# Shaping a helical minibinder against a TonB C-terminal domain

The target was a TonB C-terminal domain-containing protein from Bacteroidota, and the sequence used may represent just one domain of it.

Target sequence: MKKLKAIFILLFVASISLYAQNYDDPQNIDLQYNRDAEYPGGMNKFITDLWNSMSYTQEAIDTRVDGEIIISFDVGIDSIVSGVEIIYGLGFGIDEEVEKVLSKIKFIPALVEGKAVKMNLMLTVPIRVGPKSKLKK

The starting binder, a 70-residue helical minibinder: QLESARAERAYSEFQQKLRDLLKSGEPLKEIFKRALEFYHEIVARANLSIEDKIRLLDILREFIDAVRAQ

The site lay mostly on target strands, taking in Glu68, Ile70, Ser72, Glu85 to Tyr88 and Met119 to Thr124, with adjoining loops around Asp36 and Val112. The binder presented its second and third helices to this surface. All structures and binding effects described here were computed, and none was measured in the laboratory.

Each mutant was built on the best design so far, the template, and compared with it. Substitutions always refer to the binder.

## 1. Positions 61 and 68

With Arg61His and Arg68Lys, the binder was predicted to bind the target more avidly. Both arginines on helix 3 had formed salt bridges with target Glu85, and Arg61 had also hydrogen-bonded to target Ser72. In a shifted pose, His61 hydrogen-bonded to target Asn120 and lay against Met122, while Lys68 kept the bond to the backbone of target Ile87. Binder Leu57 also reached target Leu121. Closer seating on the strand may have outweighed the lost salt bridges and the approach of binder Asp65 to the like-charged Glu85. This mutant became the template.

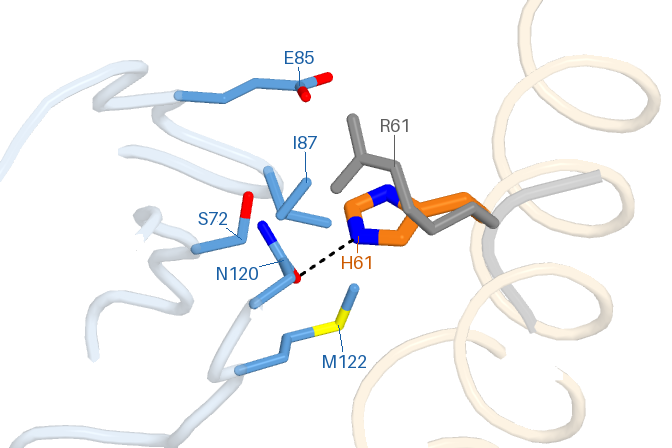
Arg61His beside target Ser72, Glu85, Asn120 and Met122, with the old side chain gray, the new one orange and target residues blue. In every panel, a dashed line is a polar contact in that particular model; the text counts only contacts that most of the models share.

## 2. Positions 29, 36 and 57

The computed effect of Lys29Phe, Leu36Val and Leu57Met on binding was positive. On helix 2, Lys29 had packed only against target Tyr88, whereas Phe29 also covered Glu68 and Ile70. The smaller Val36 kept target Met122 but gave up Leu123, and Met57 retained the leucine's partners, target Asn120, Leu121 and Met122. The broader nonpolar contact at 29 was a plausible source of the gain, though it was not isolated. All three substitutions were carried into the new template.

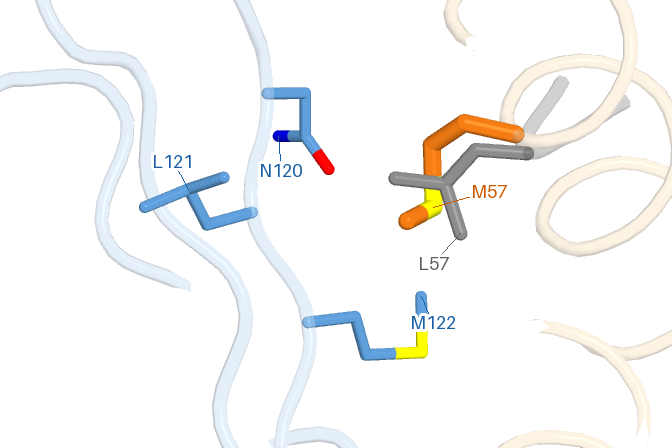
Leu57Met against target Asn120, Leu121 and Met122.

## 3. Positions 32 and 64

For Phe32Tyr with Ile64Val, the calculation gave essentially unaltered binding. Tyr32 sat against target Ile87 and Tyr88 as the phenylalanine had, and Val64 still reached target Ile87 and Met122. Binder Lys68 traded its backbone hydrogen bond for a salt bridge with target Glu85. The patch apparently had room for an extra hydroxyl and could spare a carbon. The template was kept.

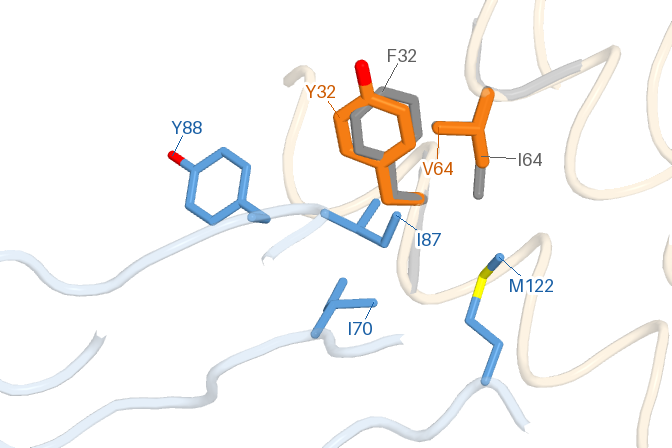
Phe32Tyr and Ile64Val near target Ile87, Tyr88 and Met122, with the old binder laid onto the new pose.

## 4. Positions 29, 64 and 68

Carrying Phe29Asp, Ile64Phe and Lys68Asp, the binder was expected to bind far less avidly. Asp29 kept only target Tyr88, and Asp68 made no lasting contact. Phe64 retained the isoleucine's partners, but binder Leu28 came away from target Tyr88 and Phe32 from target Ile87. Carboxylates probably suited this region poorly, given target Glu68 and Glu85, although the bulkier ring at 64 may also have contributed.

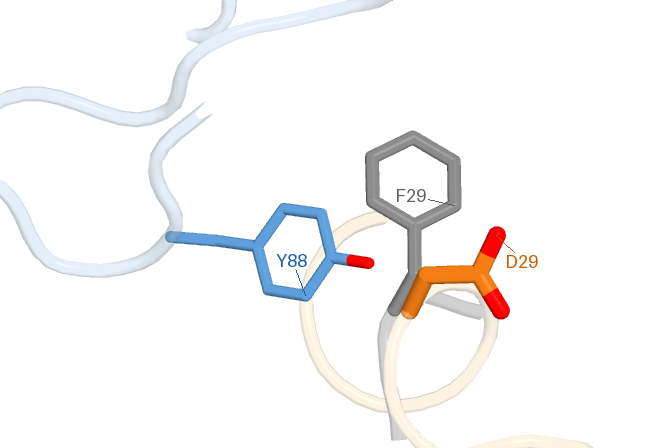
Phe29Asp beside target Tyr88, with the old binder laid onto the new pose.

## 5. Positions 29, 33 and 53

The predicted effect of Phe29Leu, Lys33Arg and Lys53Arg was negative. Leu29 held target Tyr88 but reached neither Glu68 nor Ile70. The arginines preserved the lysines' salt bridges, from 33 to target Glu68 and from 53 to target Asp36, but no longer packed against those residues. With the charge pairs intact, thinner packing seemed the likely cost.

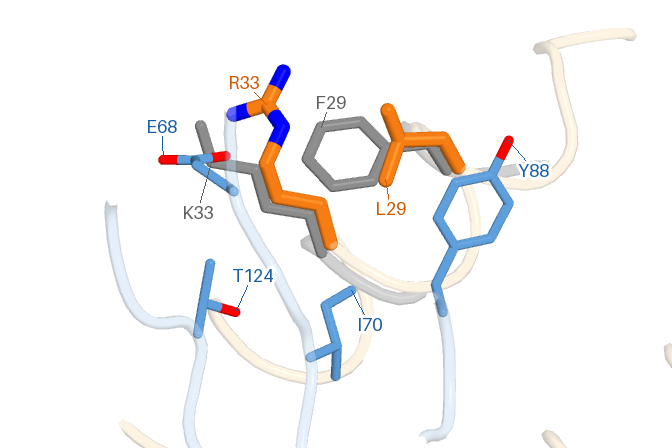
Lys33Arg and Phe29Leu among target Glu68, Ile70, Tyr88 and Thr124.

## 6. Positions 36, 57 and 61

Modelling of Val36Asn, Met57Phe and His61Met gave much weaker binding. In the template, His61 hydrogen-bonded to target Ser72 and Asn120, while Met61, lacking the ring nitrogens, merely brushed the surface. Phe57 kept the methionine's partners. Asn36 gained a hydrogen bond to the backbone of target Met122, but binder His40 lost its own. Disruption of this central polar network could explain the drop, without singling out one substitution.

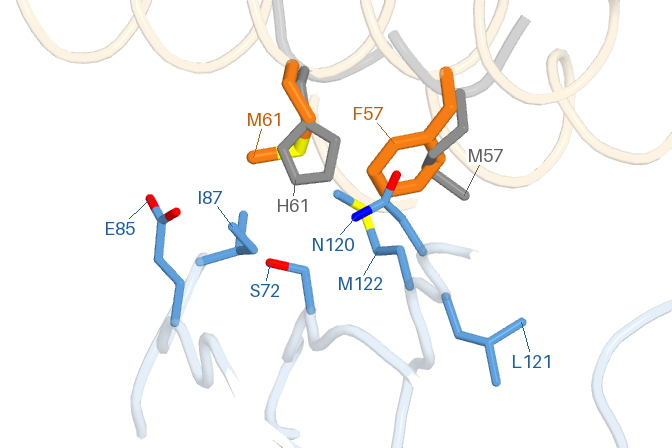
Met57Phe and His61Met facing target Ser72, Asn120, Leu121 and Met122.

## 7. Positions 33, 50 and 57

With Lys33Tyr, Ile50Tyr and Met57Gln, the binder was computed to hold the target less tightly, in a shifted pose. Tyr33 lay against target Thr124, and the salt bridge to Glu68 was gone. Ile50 had rested on target Arg35, Asp36 and Val112, whereas Tyr50 turned toward Val112, Val117 and the backbone of Lys118. The polar Gln57 kept only target Asn120. The new contacts apparently did not repay the lost charge pair and nonpolar packing.

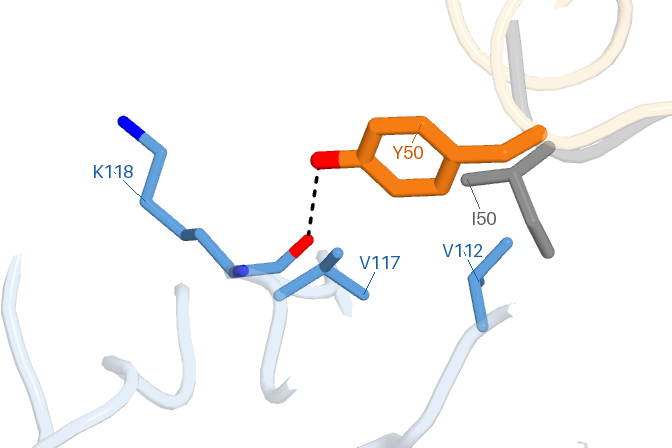
Ile50Tyr near target Val112, Val117 and Lys118, with the old binder laid onto the new pose.

## 8. Positions 29, 50 and 53

The computed effect of Phe29Arg, Ile50Leu and Lys53Pro was strongly negative. The mutant could not be placed reliably on the target, so its contacts could not be read. Proline removed the charge that had paired with target Asp36 and may have distorted helix 3, while arginine replaced the ring that had covered target Ile70. Either could have contributed.

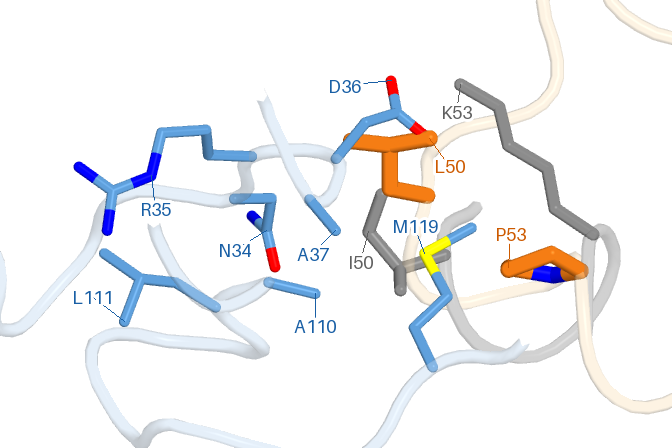
Ile50Leu and Lys53Pro near target Arg35, Asp36 and Met119, with the mutant laid onto the template's pose.

## 9. Positions 22, 43 and 50

For Leu22Lys, Val43Ala and Ile50Pro, predicted binding was about the same. Positions 22, on helix 1, and 43, on helix 2, had no persistent target contact before or after. Pro50 kept target Arg35 and Asp36 and exchanged Val112 for Asn34, while binder Ile54 picked up target Met119. Proline was probably tolerated because position 50 lies at the start of helix 3, where no backbone amide hydrogen is needed. The template stayed.

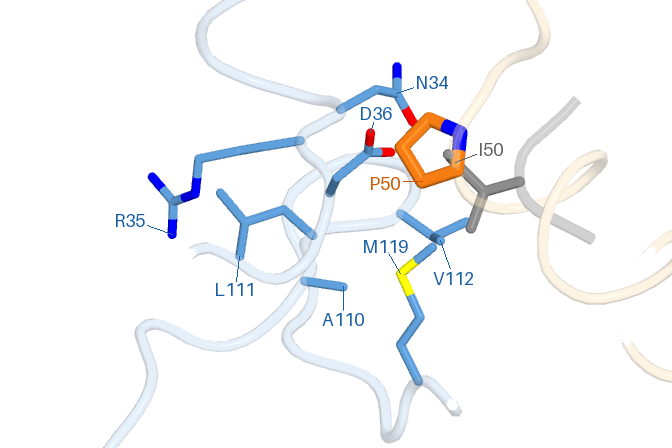
Ile50Pro beside target Asn34, Arg35, Asp36 and Val112.

## 10. Positions 50, 51 and 64

With Ile50Pro, Glu51Ala and Ile64Val, the binder was expected to bind much as before. Pro50 settled on target Asn34 and Arg35, and Val64 preserved the isoleucine's contacts. Ala51 touched target Val112 just as the glutamate had, suggesting that this contact needed neither the charge nor the length. None of the substitutions was adopted.

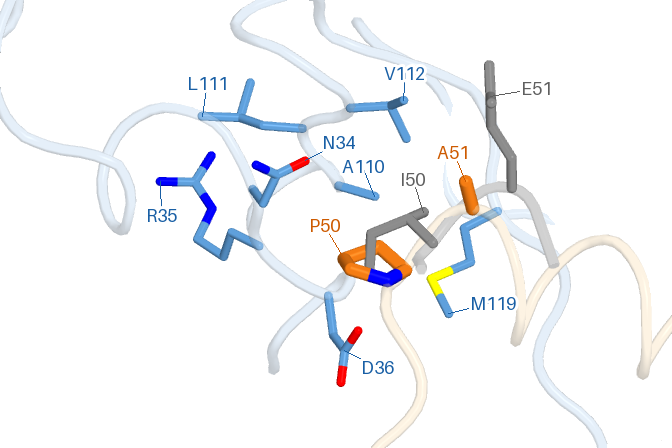
Ile50Pro and Glu51Ala near target Asn34, Arg35 and Val112.

## 11. Positions 50 and 51

The modelled effect of Ile50Val and Glu51Phe was neutral. In a shifted pose, Val50 packed against target Asn34, Arg35 and Val112, while Phe51 only grazed Val112. Contact with target Met119 passed from binder Lys53 to Ile54. The ring evidently found no pocket to fill, and the template was retained.

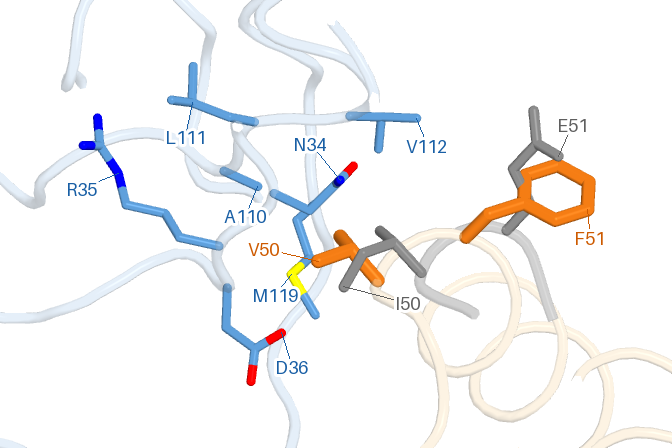
Ile50Val and Glu51Phe facing target Asn34, Arg35 and Val112.

## 12. Positions 29, 33 and 50

The calculation for Phe29Val, Lys33Asp and Ile50Phe gave weaker binding. Val29 reached only target Tyr88. Asp33 hydrogen-bonded to target Thr124 but put a negative charge beside Glu68, where lysine had made a salt bridge. Phe50, much like the earlier tyrosine, left target Arg35 and Asp36 for Val117 and Met119 while keeping Val112. Repulsion and reduced packing along helix 2 were plausible causes.

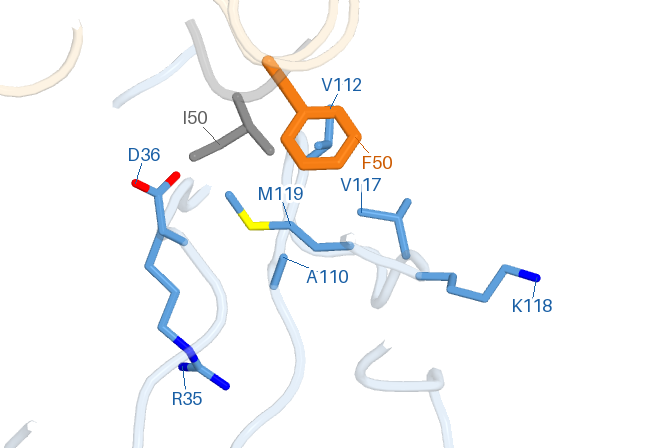
Ile50Phe among target Arg35, Asp36, Val112, Val117 and Met119.

## 13. Positions 51 and 68

With Glu51Asp and Lys68Glu, the binder was predicted to bind far less avidly. The pose moved, and Asp51 lost its hold on target Val112. Glu68 of the binder could not donate the lysine's hydrogen bond to the backbone of target Ile87 and scarcely met that residue. As with aspartate here, an acid near target Glu85 was probably unfavorable.

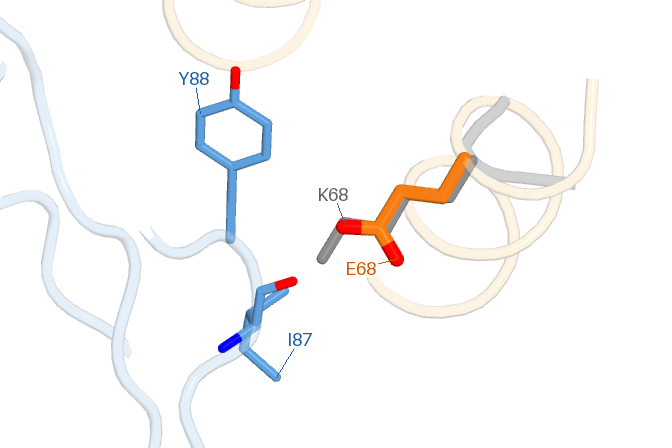
Lys68Glu near target Ile87 and Tyr88, with the old binder laid onto the new pose.

## 14. Positions 28, 51 and 68

The predicted effect of Leu28Val, Glu51Asp and Lys68Pro was sharply negative. No trustworthy pose emerged, so any explanation rested on chemistry alone. Pro68 could not supply the hydrogen bond to target Ile87 and may have disturbed the end of helix 3, while Val28 shortened a side chain that had leaned on target Tyr88.

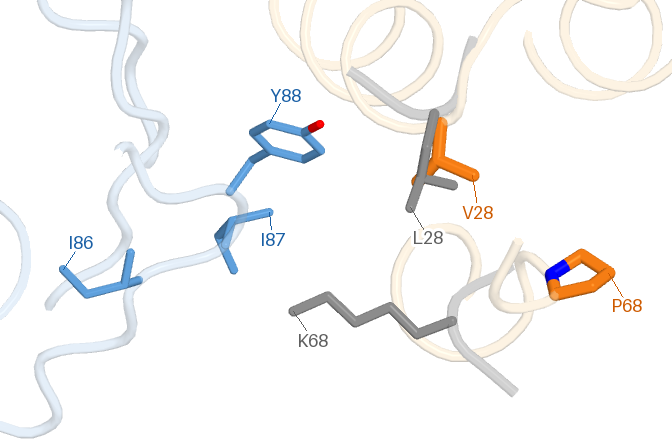
Leu28Val and Lys68Pro near target Ile86, Ile87 and Tyr88, with the mutant laid onto the template's pose.

## 15. Positions 28 and 32

Computed binding for Leu28Ile with Phe32Tyr was practically unchanged. Ile28 still met target Tyr88, and Tyr32 still covered target Ile87 and Tyr88. As in the earlier Tyr32 mutant, binder Lys68 switched from the Ile87 backbone to target Glu85. These conservative substitutions seemed to preserve the nonpolar surface, and the template stood.

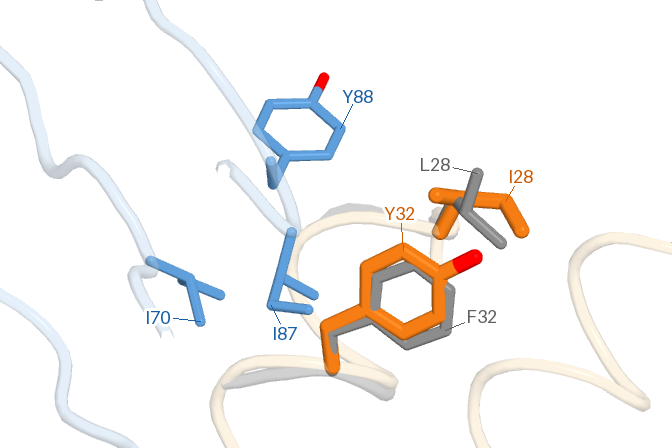
Phe32Tyr and Leu28Ile against target Ile70, Ile87 and Tyr88, with the old binder laid onto the new pose.

## 16. Positions 29 and 64

With Phe29Ile and Ile64Val, the binder was expected to bind about as well as the template, which was kept. Val64 again held the same partners. Ile29 lost target Glu68 but retained both Tyr88 and Ile70, the latter missed by leucine, valine and aspartate. This suggested that reaching Ile70 mattered more than aromaticity.

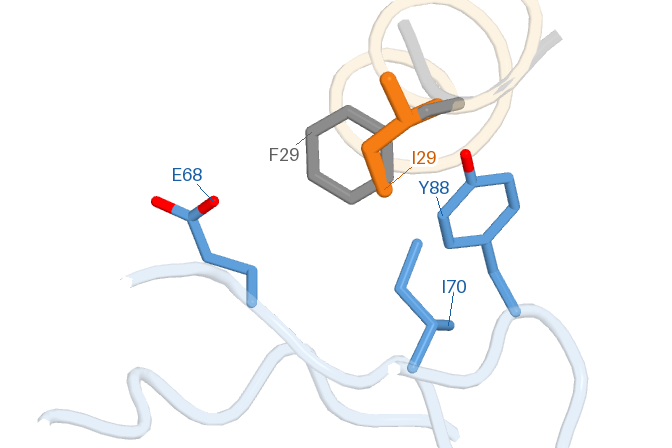
Phe29Ile facing target Glu68, Ile70 and Tyr88.

## 17. Positions 40, 51 and 60

The computed effect of His40Arg, Glu51Asp and Leu60Arg was markedly negative. His40 had hydrogen-bonded to the backbone of target Met122, whereas Arg40 only skimmed that strand. Arg60 still packed against Met122, but brought a charge to a contact that leucine had kept nonpolar. Asp51 hardly reached target Val112. Long, charged side chains probably fitted poorly around this methionine.

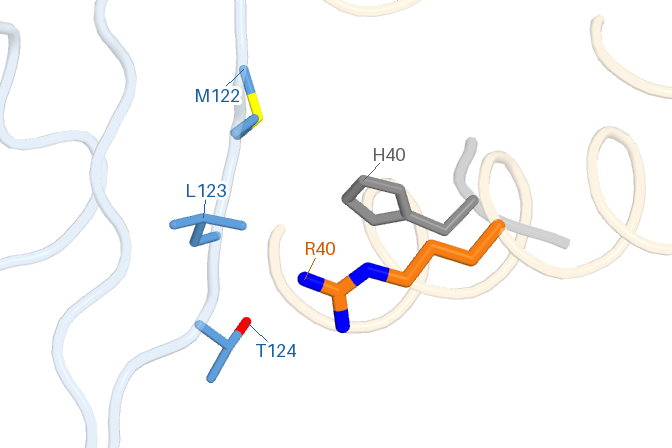
His40Arg alongside target Met122, Leu123 and Thr124.

## 18. Positions 51 and 57

For Glu51Asp with Met57Gln, the prediction was weaker binding. Asp51 kept target Val112 this time. Gln57 touched target Met119 and Asn120 and hydrogen-bonded to the Asn120 backbone, but abandoned Leu121 and Met122, and binder His61 lost its bond to target Ser72. Both Gln57 mutants thus gave up the same nonpolar packing, a likely cost, although a contribution from Asp51 could not be excluded.

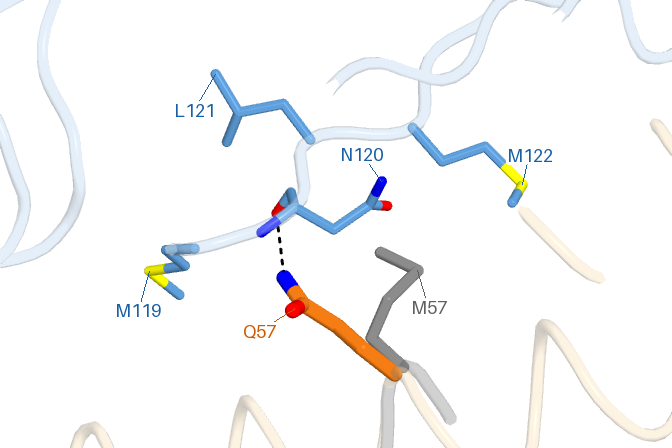
Met57Gln along target Met119, Asn120, Leu121 and Met122.

## What the predictions favor against this target

The best design was the second mutant, carrying Lys29Phe, Leu36Val, Leu57Met, Arg61His and Arg68Lys. It had a confidently modelled interface and was predicted to bind far better than the starting binder.

Final sequence: QLESARAERAYSEFQQKLRDLLKSGEPLFEIFKRAVEFYHEIVARANLSIEDKIRLMDILHEFIDAVKAQ

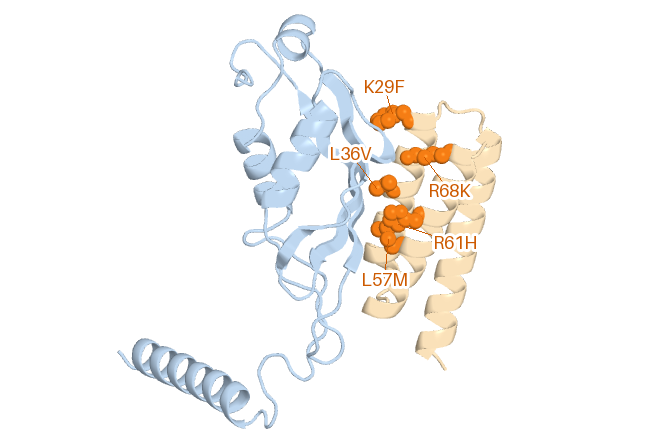
The final complex, with the target pale blue, the binder pale orange and side chains that differ from the start as orange spheres.

The predictions favored nonpolar cover over two neighboring target patches. At Ile70, Ile87 and Tyr88, that meant phenylalanine or isoleucine at binder position 29, leucine or isoleucine at 28, an aromatic ring at 32, and isoleucine or valine at 64. Around target Met122, it meant Val36, Met57 and Leu60.

The preferred polar contacts came from binder His40 to the target Met122 backbone, and from His61 to target Ser72 and Asn120. Lysines suited the acidic rim, with 33 facing target Glu68, 53 facing Asp36, and 68 reaching the Ile87 backbone or Glu85. Position 50 accepted isoleucine, valine or proline, and 51 tolerated alanine or phenylalanine.

The predictions argued against acids at binder positions 29, 33 and 68, glutamine at 57, arginine at 40 and 60, aromatics at 50, and proline at 53 or 68. Aspartate at 51 also appeared only in mutants predicted to bind more weakly. Because substitutions always came in groups, these preferences for individual positions remain inferences.